# Side-chain changes in a nanobody designed against FliT

The target was the flagellar protein FliT from *Dechloromonas agitata*.

Target sequence: MTPLALAREAACLSEEMVKLAHAQAWETLAETERRRAAVLARLSLDGLSDSATPEFVDLLKQIQRCDSDVRSHVEPWMASVKTLLAGLQSSTKPK

Starting nanobody, numbered sequentially along the chain: QVQLQESGGGLVQPGGSLRLSCAASGSIDSFDLMGWYRQDPGKGRELVALILDDGLAQYAGSVKGRFTISRDNAKNTVYLEMSSLKPEDTAVYYCNAQVFEGTTLEDQFWGQGTQVTVSS

The predicted pose of the binder on its target:
């Protein structure tokens, strides 16, 4: 409902996503990401007080740090899959 | 000492577009947050858009999808691209920059404001 409450919920889901990425629970990670996307879609500045703004911004920064952490686990896995697929598709290429 | 200088305001017809700019100068060259507020006479100041130092942006519901905030860190400048303007967007627009210590506001700076008037 409030921007701060929505940001806190999104941050909580983001921390869960980090744990799921570390555990390589990719399906549950994708589900959790969808839940977070629904929360973020409701996020706006409406009703954000001046006194709440620093915490709101800190929560947004936390979400971004979590995203970076998640990407650090997902990207190596995706790169490995991409390399495998490229190898299968490019069996005629020298390497 | 920090000075914020807005530009780009003016008179525009409904449905029109404007681009606001705000250049920061002085002893501080990085801010945790830059943003735009607006105020009609006799009303409270409304937070319109904010942008973090890494480019993450958030908007008031009334401007979402119509306004875009952006930031050029090399120029220490924040922009507000306003499109599909409505009479209710008429206000003085103020640039704002903030520095935090953890979750506590440490410093805040305001521009002098630029008038945006949307009228047929």
């Amino acid at each position: 409902m409030t921007p701060l409450a929505l940001a806190r919920e999104a941050a909580c889901l983001s921390e869960e996503m980090v744990k799921l990425a570390h555990a390589q629970a990719w399906e549950t990670l994708a589900e959790t990401e969808r839940r977070r996307a629904a929360v973020l879609a409701r996020l706006s500045l409406d009703g954000l007080s001046d006194s709440a703004t620093p915490e709101f911004v800190d929560l947004l920064k936390q979400i971004q740090r979590c995203d970076s952490d998640v990407r650090s686990h997902v990207e190596p896995w995706m790169a490995s899959v991409k390399t495998l697929l490229a190898g299968l598709q490019s069996s005629t290429k020298p390497k | 000492q920090v000075q914020l200088q807005e530009s780009g305001g003016g008179l525009v017809q409904p449905g029109g577009s404007l681009r606001l700019s705000c250049a920061a100068s002085g002893s501080i060259d990085s801010f945790d947050l830059m943003g735009w507020y607006r105020q009609d006479p006799g009303k409270g100041r409304e937070l319109v858009a904010l942008i973090l130092d890494d480019g993450l942006a958030q908007y008031a519901g009334s401007v979402k999808g119509r306004f875009t905030i952006s930031r050029d860190n090399a120029k220490n400048t924040v922009y507000l691209e306003m499109s599909s303007l409505k009479p209710e967007d008429t206000a003085v627009y103020y640039c704002n920059a903030q520095v935090f210590e953890g979750t506590t506001l440490e410093d805040q700076f305001w521009g002098q404001g630029t008038q945006v008037t949307v009228s047929s």

All structures and binding effects described here were predicted by computation, and none was measured.

## 1. Binder positions 56 and 100

The first step put valine in place of Leu56 in CDR2 and tyrosine in place of Phe100 in CDR3. Leu56 had rested against the target's Leu60 and Gln64, and Phe100 against its Pro54 and Val57. The mutations made predicted binding about the same, and the starting design remained the baseline.

Tyrosine kept the old ring's contacts. The shorter valine lost its hold, but the binder's Leu52 now reached the target's Leu60, perhaps compensating.

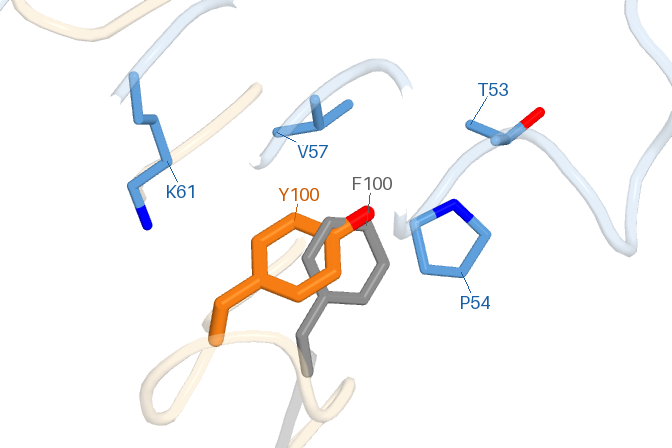
Tyrosine in place of Phe100 near the target's Pro54 and Val57, with the old side chain gray, the new one orange and target residues blue. The close-ups each come from a single predicted structure, whose polar contacts are dashed; the text goes by what most predictions agree on, which may be fewer bonds.

## 2. Binder positions 59 and 103

Leucine went in place of Tyr59 in CDR2, and aspartate in place of Thr103 in CDR3. Tyr59 had formed a backbone-to-backbone hydrogen bond with the target's Leu45, while Thr103 lay against its Asp58. When binding was modelled, the pair hurt it, and neither mutation was kept.

The backbone bond survived, but Asp103 made no lasting contact. Repulsion from the target's Asp58 was a plausible cause, although the loss of the tyrosine ring may also have mattered.

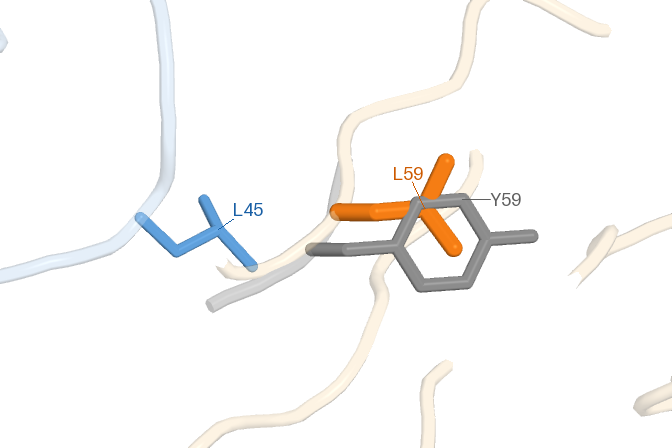
Leucine in place of Tyr59, with the target's Leu45.

## 3. Binder positions 50 and 100

This step combined valine in place of Leu50, a CDR2 residue touching the target's Leu45, with methionine in place of Phe100, which covered its Pro54 and Val57. The predicted verdict was strongly unfavorable, and the baseline stood.

No reliable binding pose emerged. Shortening one side chain and making another more flexible may have loosened separate hydrophobic contacts at once.

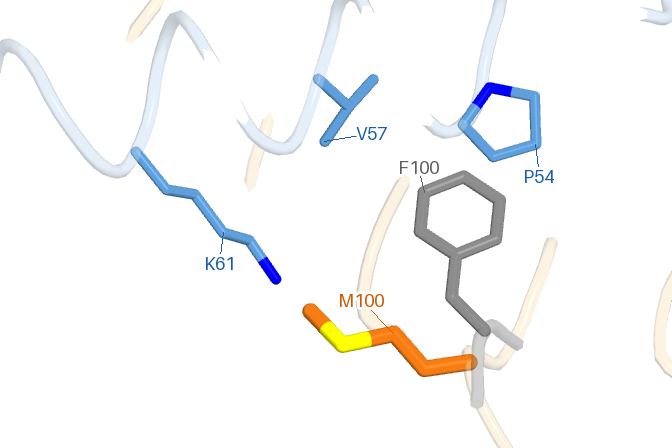
Methionine in place of Phe100, superimposed on the baseline pose near the target's Pro54, Val57 and Lys61.

## 4. Binder positions 54 and 105

Histidine was tried in place of Asp54 in CDR2, with proline in place of Leu105 in CDR3. Asp54 had hydrogen-bonded to the target's Gln64, whereas Leu105 only grazed its Pro54. These mutations made predicted binding weaker and were dropped.

His54 packed against Gln64 and bonded to it through a backbone group, the binder's Asp53 also bonded to Gln64, and Pro105 had no stable partner. The contacts did not explain the loss, though proline might have strained CDR3.

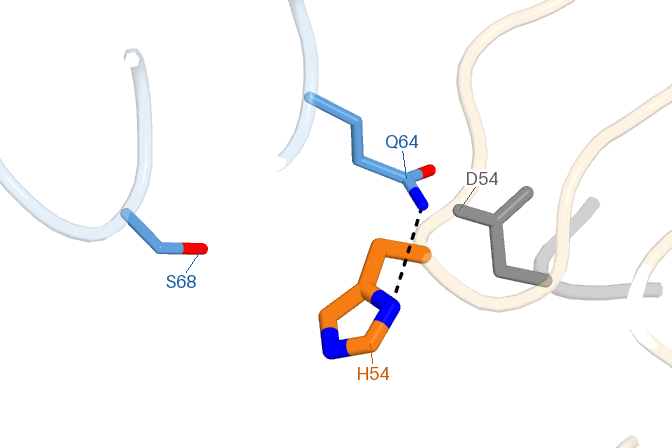
Histidine in place of Asp54, with the target's Gln64 and Ser68.

## 5. Binder positions 56 and 58

Within CDR2, phenylalanine went in place of Leu56 and alanine in place of Gln58. Leu56 had touched the target's Leu60 and Gln64, and Gln58 had lain across its Leu43, Leu45 and Phe56. On evaluation, the pair neither clearly helped nor hurt predicted binding, so the baseline was unchanged.

Alanine retained only Leu45, while the new ring reached the target's Leu43 and Leu60. The larger residue may have covered surface that its smaller neighbor gave up.

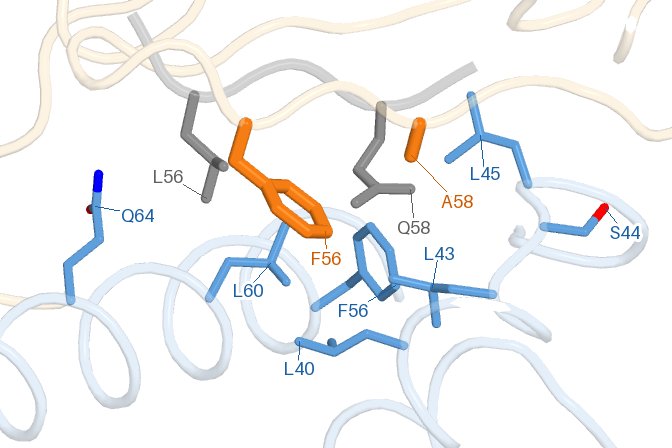
Phenylalanine in place of Leu56 and alanine in place of Gln58, with target residues including Leu43, Leu45, Phe56 and Leu60.

## 6. Binder position 50

Valine in place of Leu50, which packed against the target's Leu45, was next tested alone. The computed verdict was unfavorable, and leucine stayed.

Valine still touched Leu45 but, being a carbon shorter, probably filled the space less well. The loss was milder than in step 3, suggesting that methionine at binder position 100 had added to the damage there.

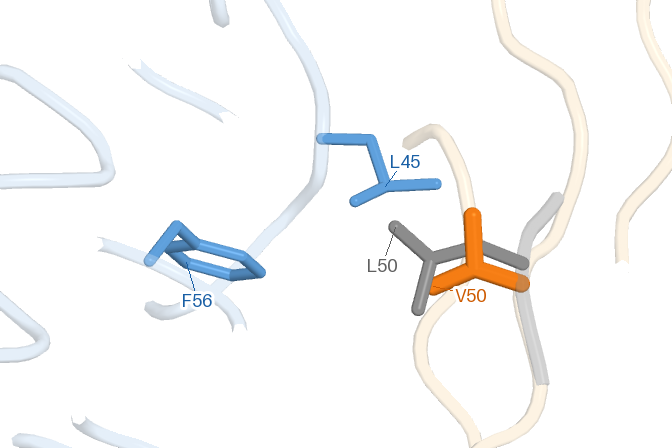
Valine in place of Leu50, with the target's Leu45 and Phe56.

## 7. Binder positions 52 and 59

Glutamine in place of Leu52 accompanied valine in place of Tyr59, both in CDR2. Leu52 had sat against the target's Val57, and Tyr59 had supplied the backbone bond to its Leu45. Together they made predicted binding much weaker and were discarded.

The complex could not be modelled with confidence. A polar amide may have suited the nonpolar Val57 poorly, but its effect could not be separated from that of the binder's new valine.

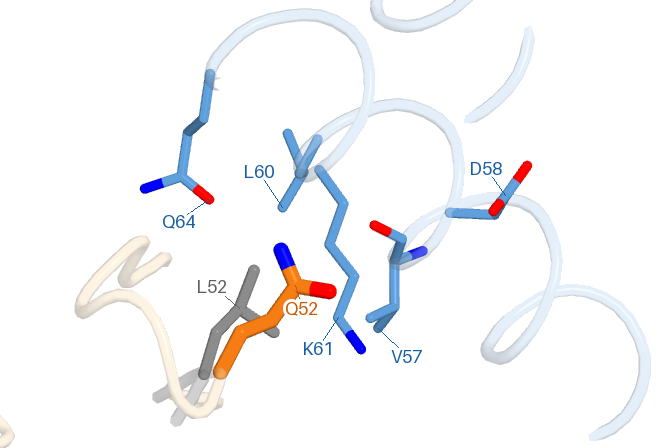
Glutamine in place of Leu52, superimposed on the baseline pose near the target's Val57, Leu60 and Lys61.

## 8. Binder position 52

The sole mutation was phenylalanine in place of Leu52, the residue resting on the target's Val57. Binding was computed for this variant and suffered greatly, so the baseline held.

Again there was no dependable pose. Hydrophobicity alone was evidently insufficient, and the rigid ring was probably too bulky for a space that accommodated leucine.

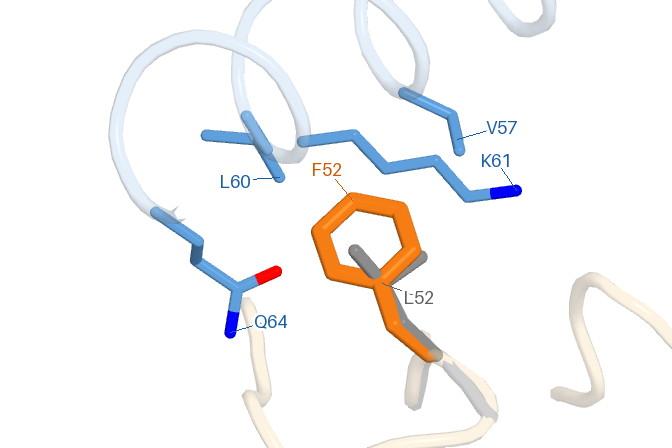
Phenylalanine in place of Leu52, superimposed on the baseline pose near the target's Val57, Leu60, Lys61 and Gln64.

## 9. Binder positions 100 and 103

CDR3 received threonine in place of Phe100 and serine in place of Thr103. The old residues had touched the target's Pro54 and Val57, and its Asp58, respectively. The predicted effect was highly unfavorable, and neither mutation was retained.

The nanobody shifted, with Thr100 moving to the target's Lys61 and Arg65 and Ser103 left without a steady contact. New hydrogen bonds formed, but those from binder Asp54 to target Gln64 and from binder Lys64 to the backbone of target Leu43 disappeared. Losing a hydrophobic anchor at position 100 may have allowed the slide.

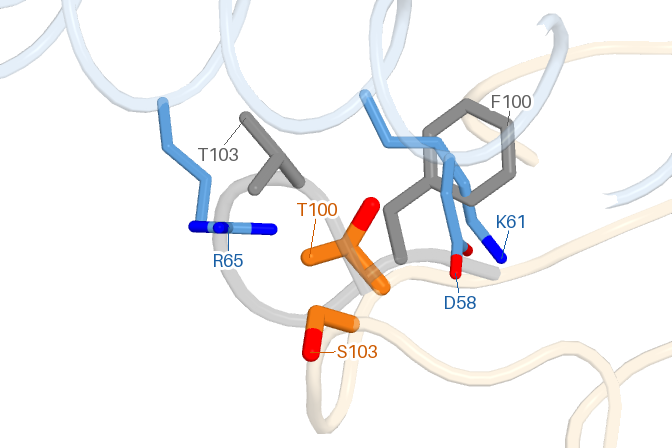
Threonine in place of Phe100 and serine in place of Thr103, with the old binder superimposed on the new pose near the target's Asp58, Lys61 and Arg65.

## 10. Binder positions 52 and 59

Isoleucine went in place of both Leu52, which touched the target's Val57, and Tyr59, whose backbone bonded to its Leu45. The mutations made modelled binding weaker and were set aside.

Ile52 kept Val57 and added the target's Lys61, but Ile59 merely brushed Leu45. The missing backbone bond was a likely cost, although a poorer fit at position 52 could not be excluded.

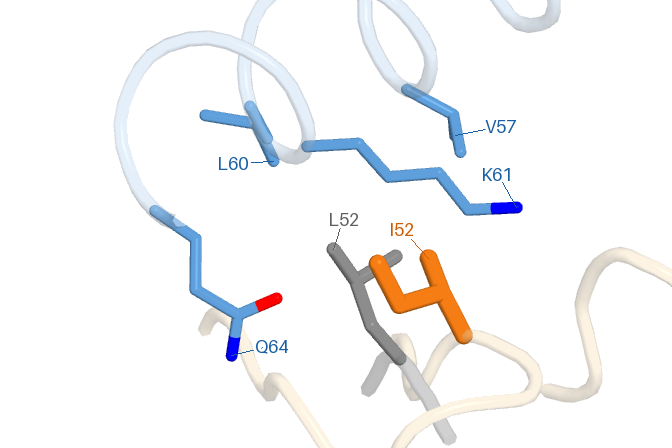
Isoleucine in place of Leu52, with the target's Val57, Leu60, Lys61 and Gln64.

## 11. Binder positions 33 and 50

Isoleucine in place of Leu33 in CDR1 was paired with tyrosine in place of Leu50. Leu33 had only skimmed the target's Thr53 and Val57, while Leu50 packed on its Leu45. In the prediction, the pair hurt binding severely, leaving the baseline as it was.

No convincing pose was found. Tyrosine may have overfilled a site that valine had underfilled, though the mutation at position 33 could have contributed.

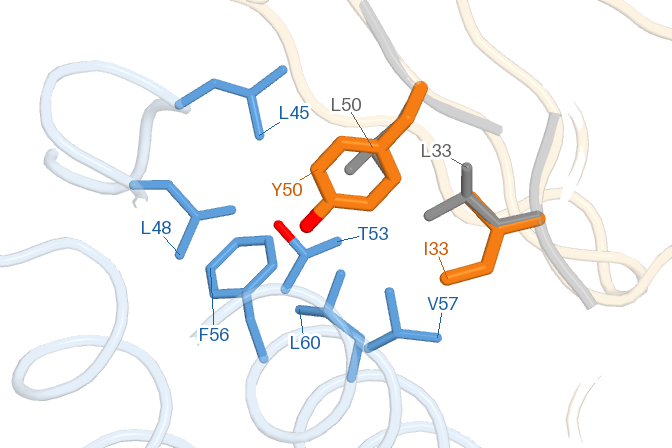
Tyrosine in place of Leu50 and isoleucine in place of Leu33, superimposed on the baseline pose near the target's Leu45, Thr53, Phe56 and Val57.

## 12. Binder position 100

This step put isoleucine in place of Phe100, whose ring lay against the target's Pro54 and Val57. The predicted verdict was favorable, and the variant became the baseline.

Isoleucine kept both partners, and the binder's Thr103 gained contact with the target's Glu55. Compact like threonine but wholly nonpolar, and less flexible than methionine, it may have fitted this patch more closely than the ring had.

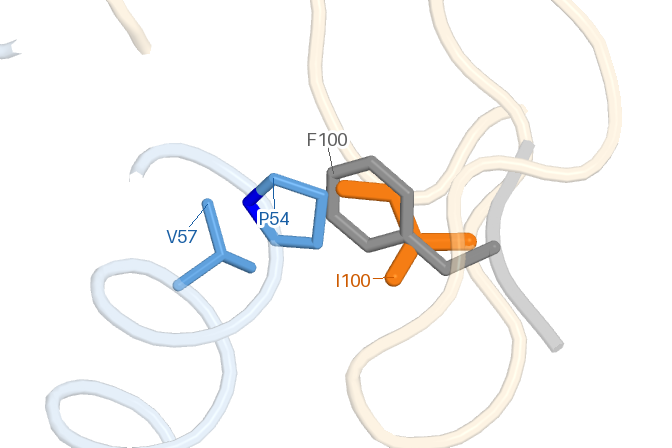
Isoleucine in place of Phe100, with the target's Pro54 and Val57.

## 13. Binder positions 33 and 103

Proline went in place of Leu33, which lightly touched the target's Thr53 and Val57, and serine in place of Thr103, which now met its Glu55 and Asp58. The pair made predicted binding stronger, and both mutations joined Ile100 in the baseline.

Pro33 packed against Val57, while Ser103 kept only Glu55. Proline may have firmed up the contact and stiffened CDR1, but neither mutation was tested alone.

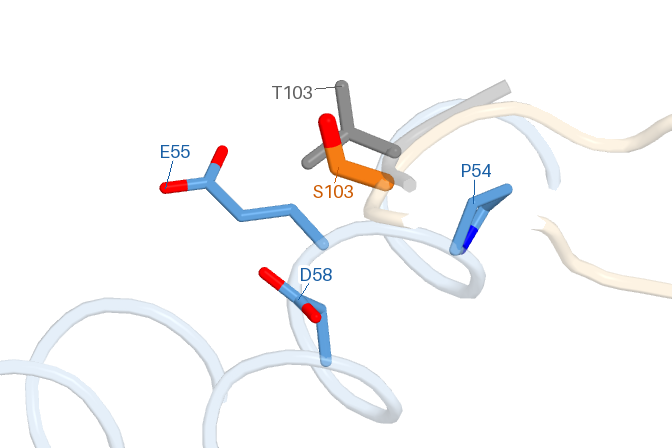
Serine in place of Thr103, with the target's Pro54, Glu55 and Asp58.

## 14. Binder positions 100 and 102

In CDR3, methionine was tried in place of Ile100 and tyrosine in place of Gly102. Ile100 had covered the target's Pro54 and Val57, and Gly102 had been in faint contact with its Pro54 and Asp58. Evaluation predicted that the pair greatly harmed binding, and both were dropped.

Met100 only grazed the target's Lys61, Tyr102 scarcely met Asp58 and Lys61, and the binder's Ser103 lost the target's Glu55. Methionine may have anchored the loop poorly, or removing glycine may have changed its shape.

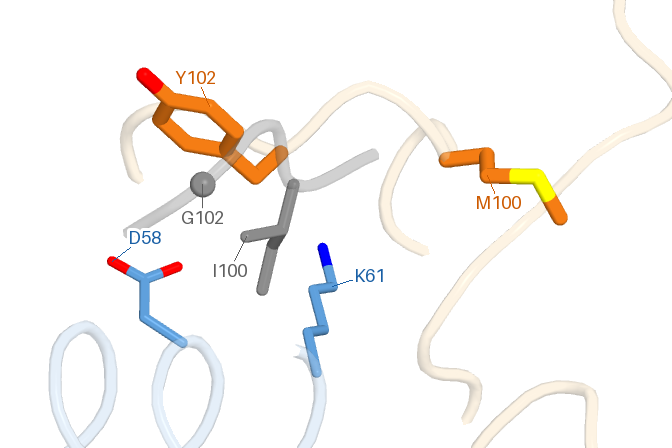
Methionine in place of Ile100 and tyrosine in place of Gly102, with the old binder superimposed on the new pose near the target's Asp58 and Lys61.

## 15. Binder positions 100 and 103

Threonine in place of Ile100 came with asparagine in place of Ser103. Ile100 had packed on the target's Pro54 and Val57, and Ser103 on its Glu55. The modelled verdict was unfavorable, and the baseline stood.

Thr100 hydrogen-bonded to the target's Lys61, and Asn103 touched its Asp58. As in step 9, threonine left the hydrophobic patch, and an exposed hydrogen bond was probably poor compensation, though asparagine's share was unknown.

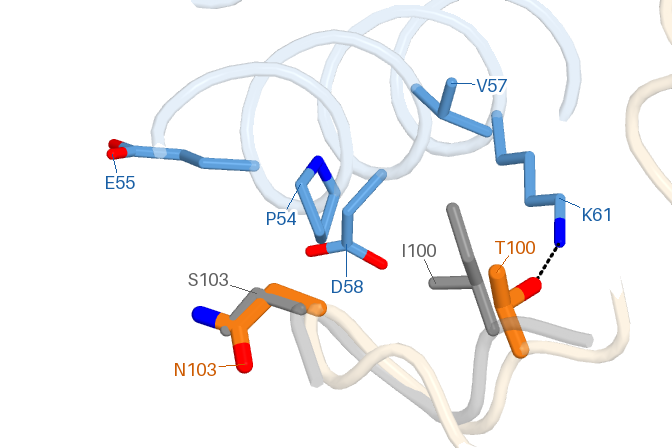
Threonine in place of Ile100 and asparagine in place of Ser103, with the target's Pro54, Glu55, Val57, Asp58 and Lys61.

## 16. Binder positions 54 and 103

Serine went in place of Asp54, which hydrogen-bonded to the target's Gln64, and arginine in place of Ser103, which touched its Glu55. These mutations made computed binding stronger and were adopted.

Ser54 preserved the bond to Gln64. Arg103 packed against the target's Glu55 and Asp58 and formed salt bridges with both. Charge complementarity was a likely source of the gain, consistent with step 2, although serine may have contributed.

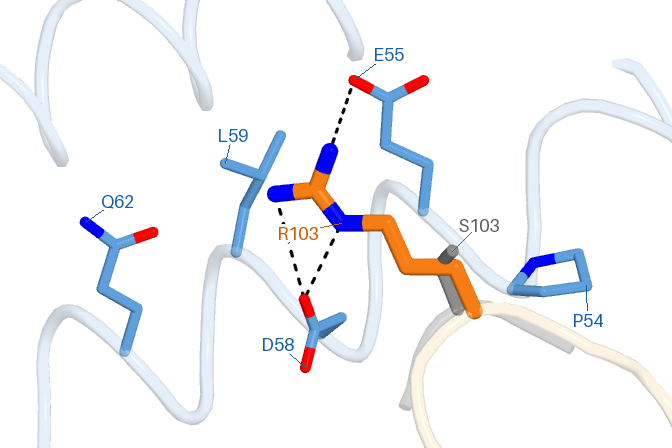
Arginine in place of Ser103, with target residues including Glu55, Asp58 and Gln62.

## What the predictions favor against FliT

The best design came from step 16 and differed from the start at Pro33, Ser54, Ile100 and Arg103. Its interface was modelled with confidence, and its predicted binding was far stronger than that of the starting nanobody.

Final sequence: QVQLQESGGGLVQPGGSLRLSCAASGSIDSFDPMGWYRQDPGKGRELVALILDSGLAQYAGSVKGRFTISRDNAKNTVYLEMSSLKPEDTAVYYCNAQVIEGRTLEDQFWGQGTQVTVSS

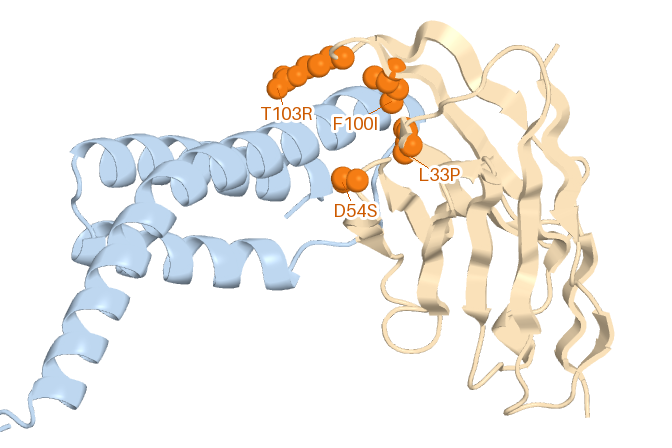
The final complex, with the target pale blue, the binder pale orange and the side chains that differ from the start shown as orange spheres.

The predictions favored closely fitted aliphatic side chains over the target's hydrophobic surface. Binder Leu50 met target Leu45 and Phe56, Leu52 met Val57 and Leu60, Ile100 met Pro54 and Val57, and Pro33 also rested on Val57. Binder Leu47, Leu56 and Gln58 extended this packing, with positions 56 and 58 tolerating some change.

Around that core, the favored design matched charges, pairing binder Arg103 with target Glu55 and Asp58, and binder Asp32 with target Lys61. A small polar residue at binder position 54 bonded to target Gln64. Binder Tyr59, Gly61 and Lys64 held the target's loop at Leu45, Asp46 and Leu43, respectively, through hydrogen bonds involving backbone groups.

The clearest changes to avoid were valine at binder position 50 and phenylalanine at 52, each disfavored on its own. Paired mutations also argued, less directly, against tyrosine at 50, glutamine at 52, methionine or threonine at 100, an acidic residue at 103, and aliphatic replacements for Tyr59.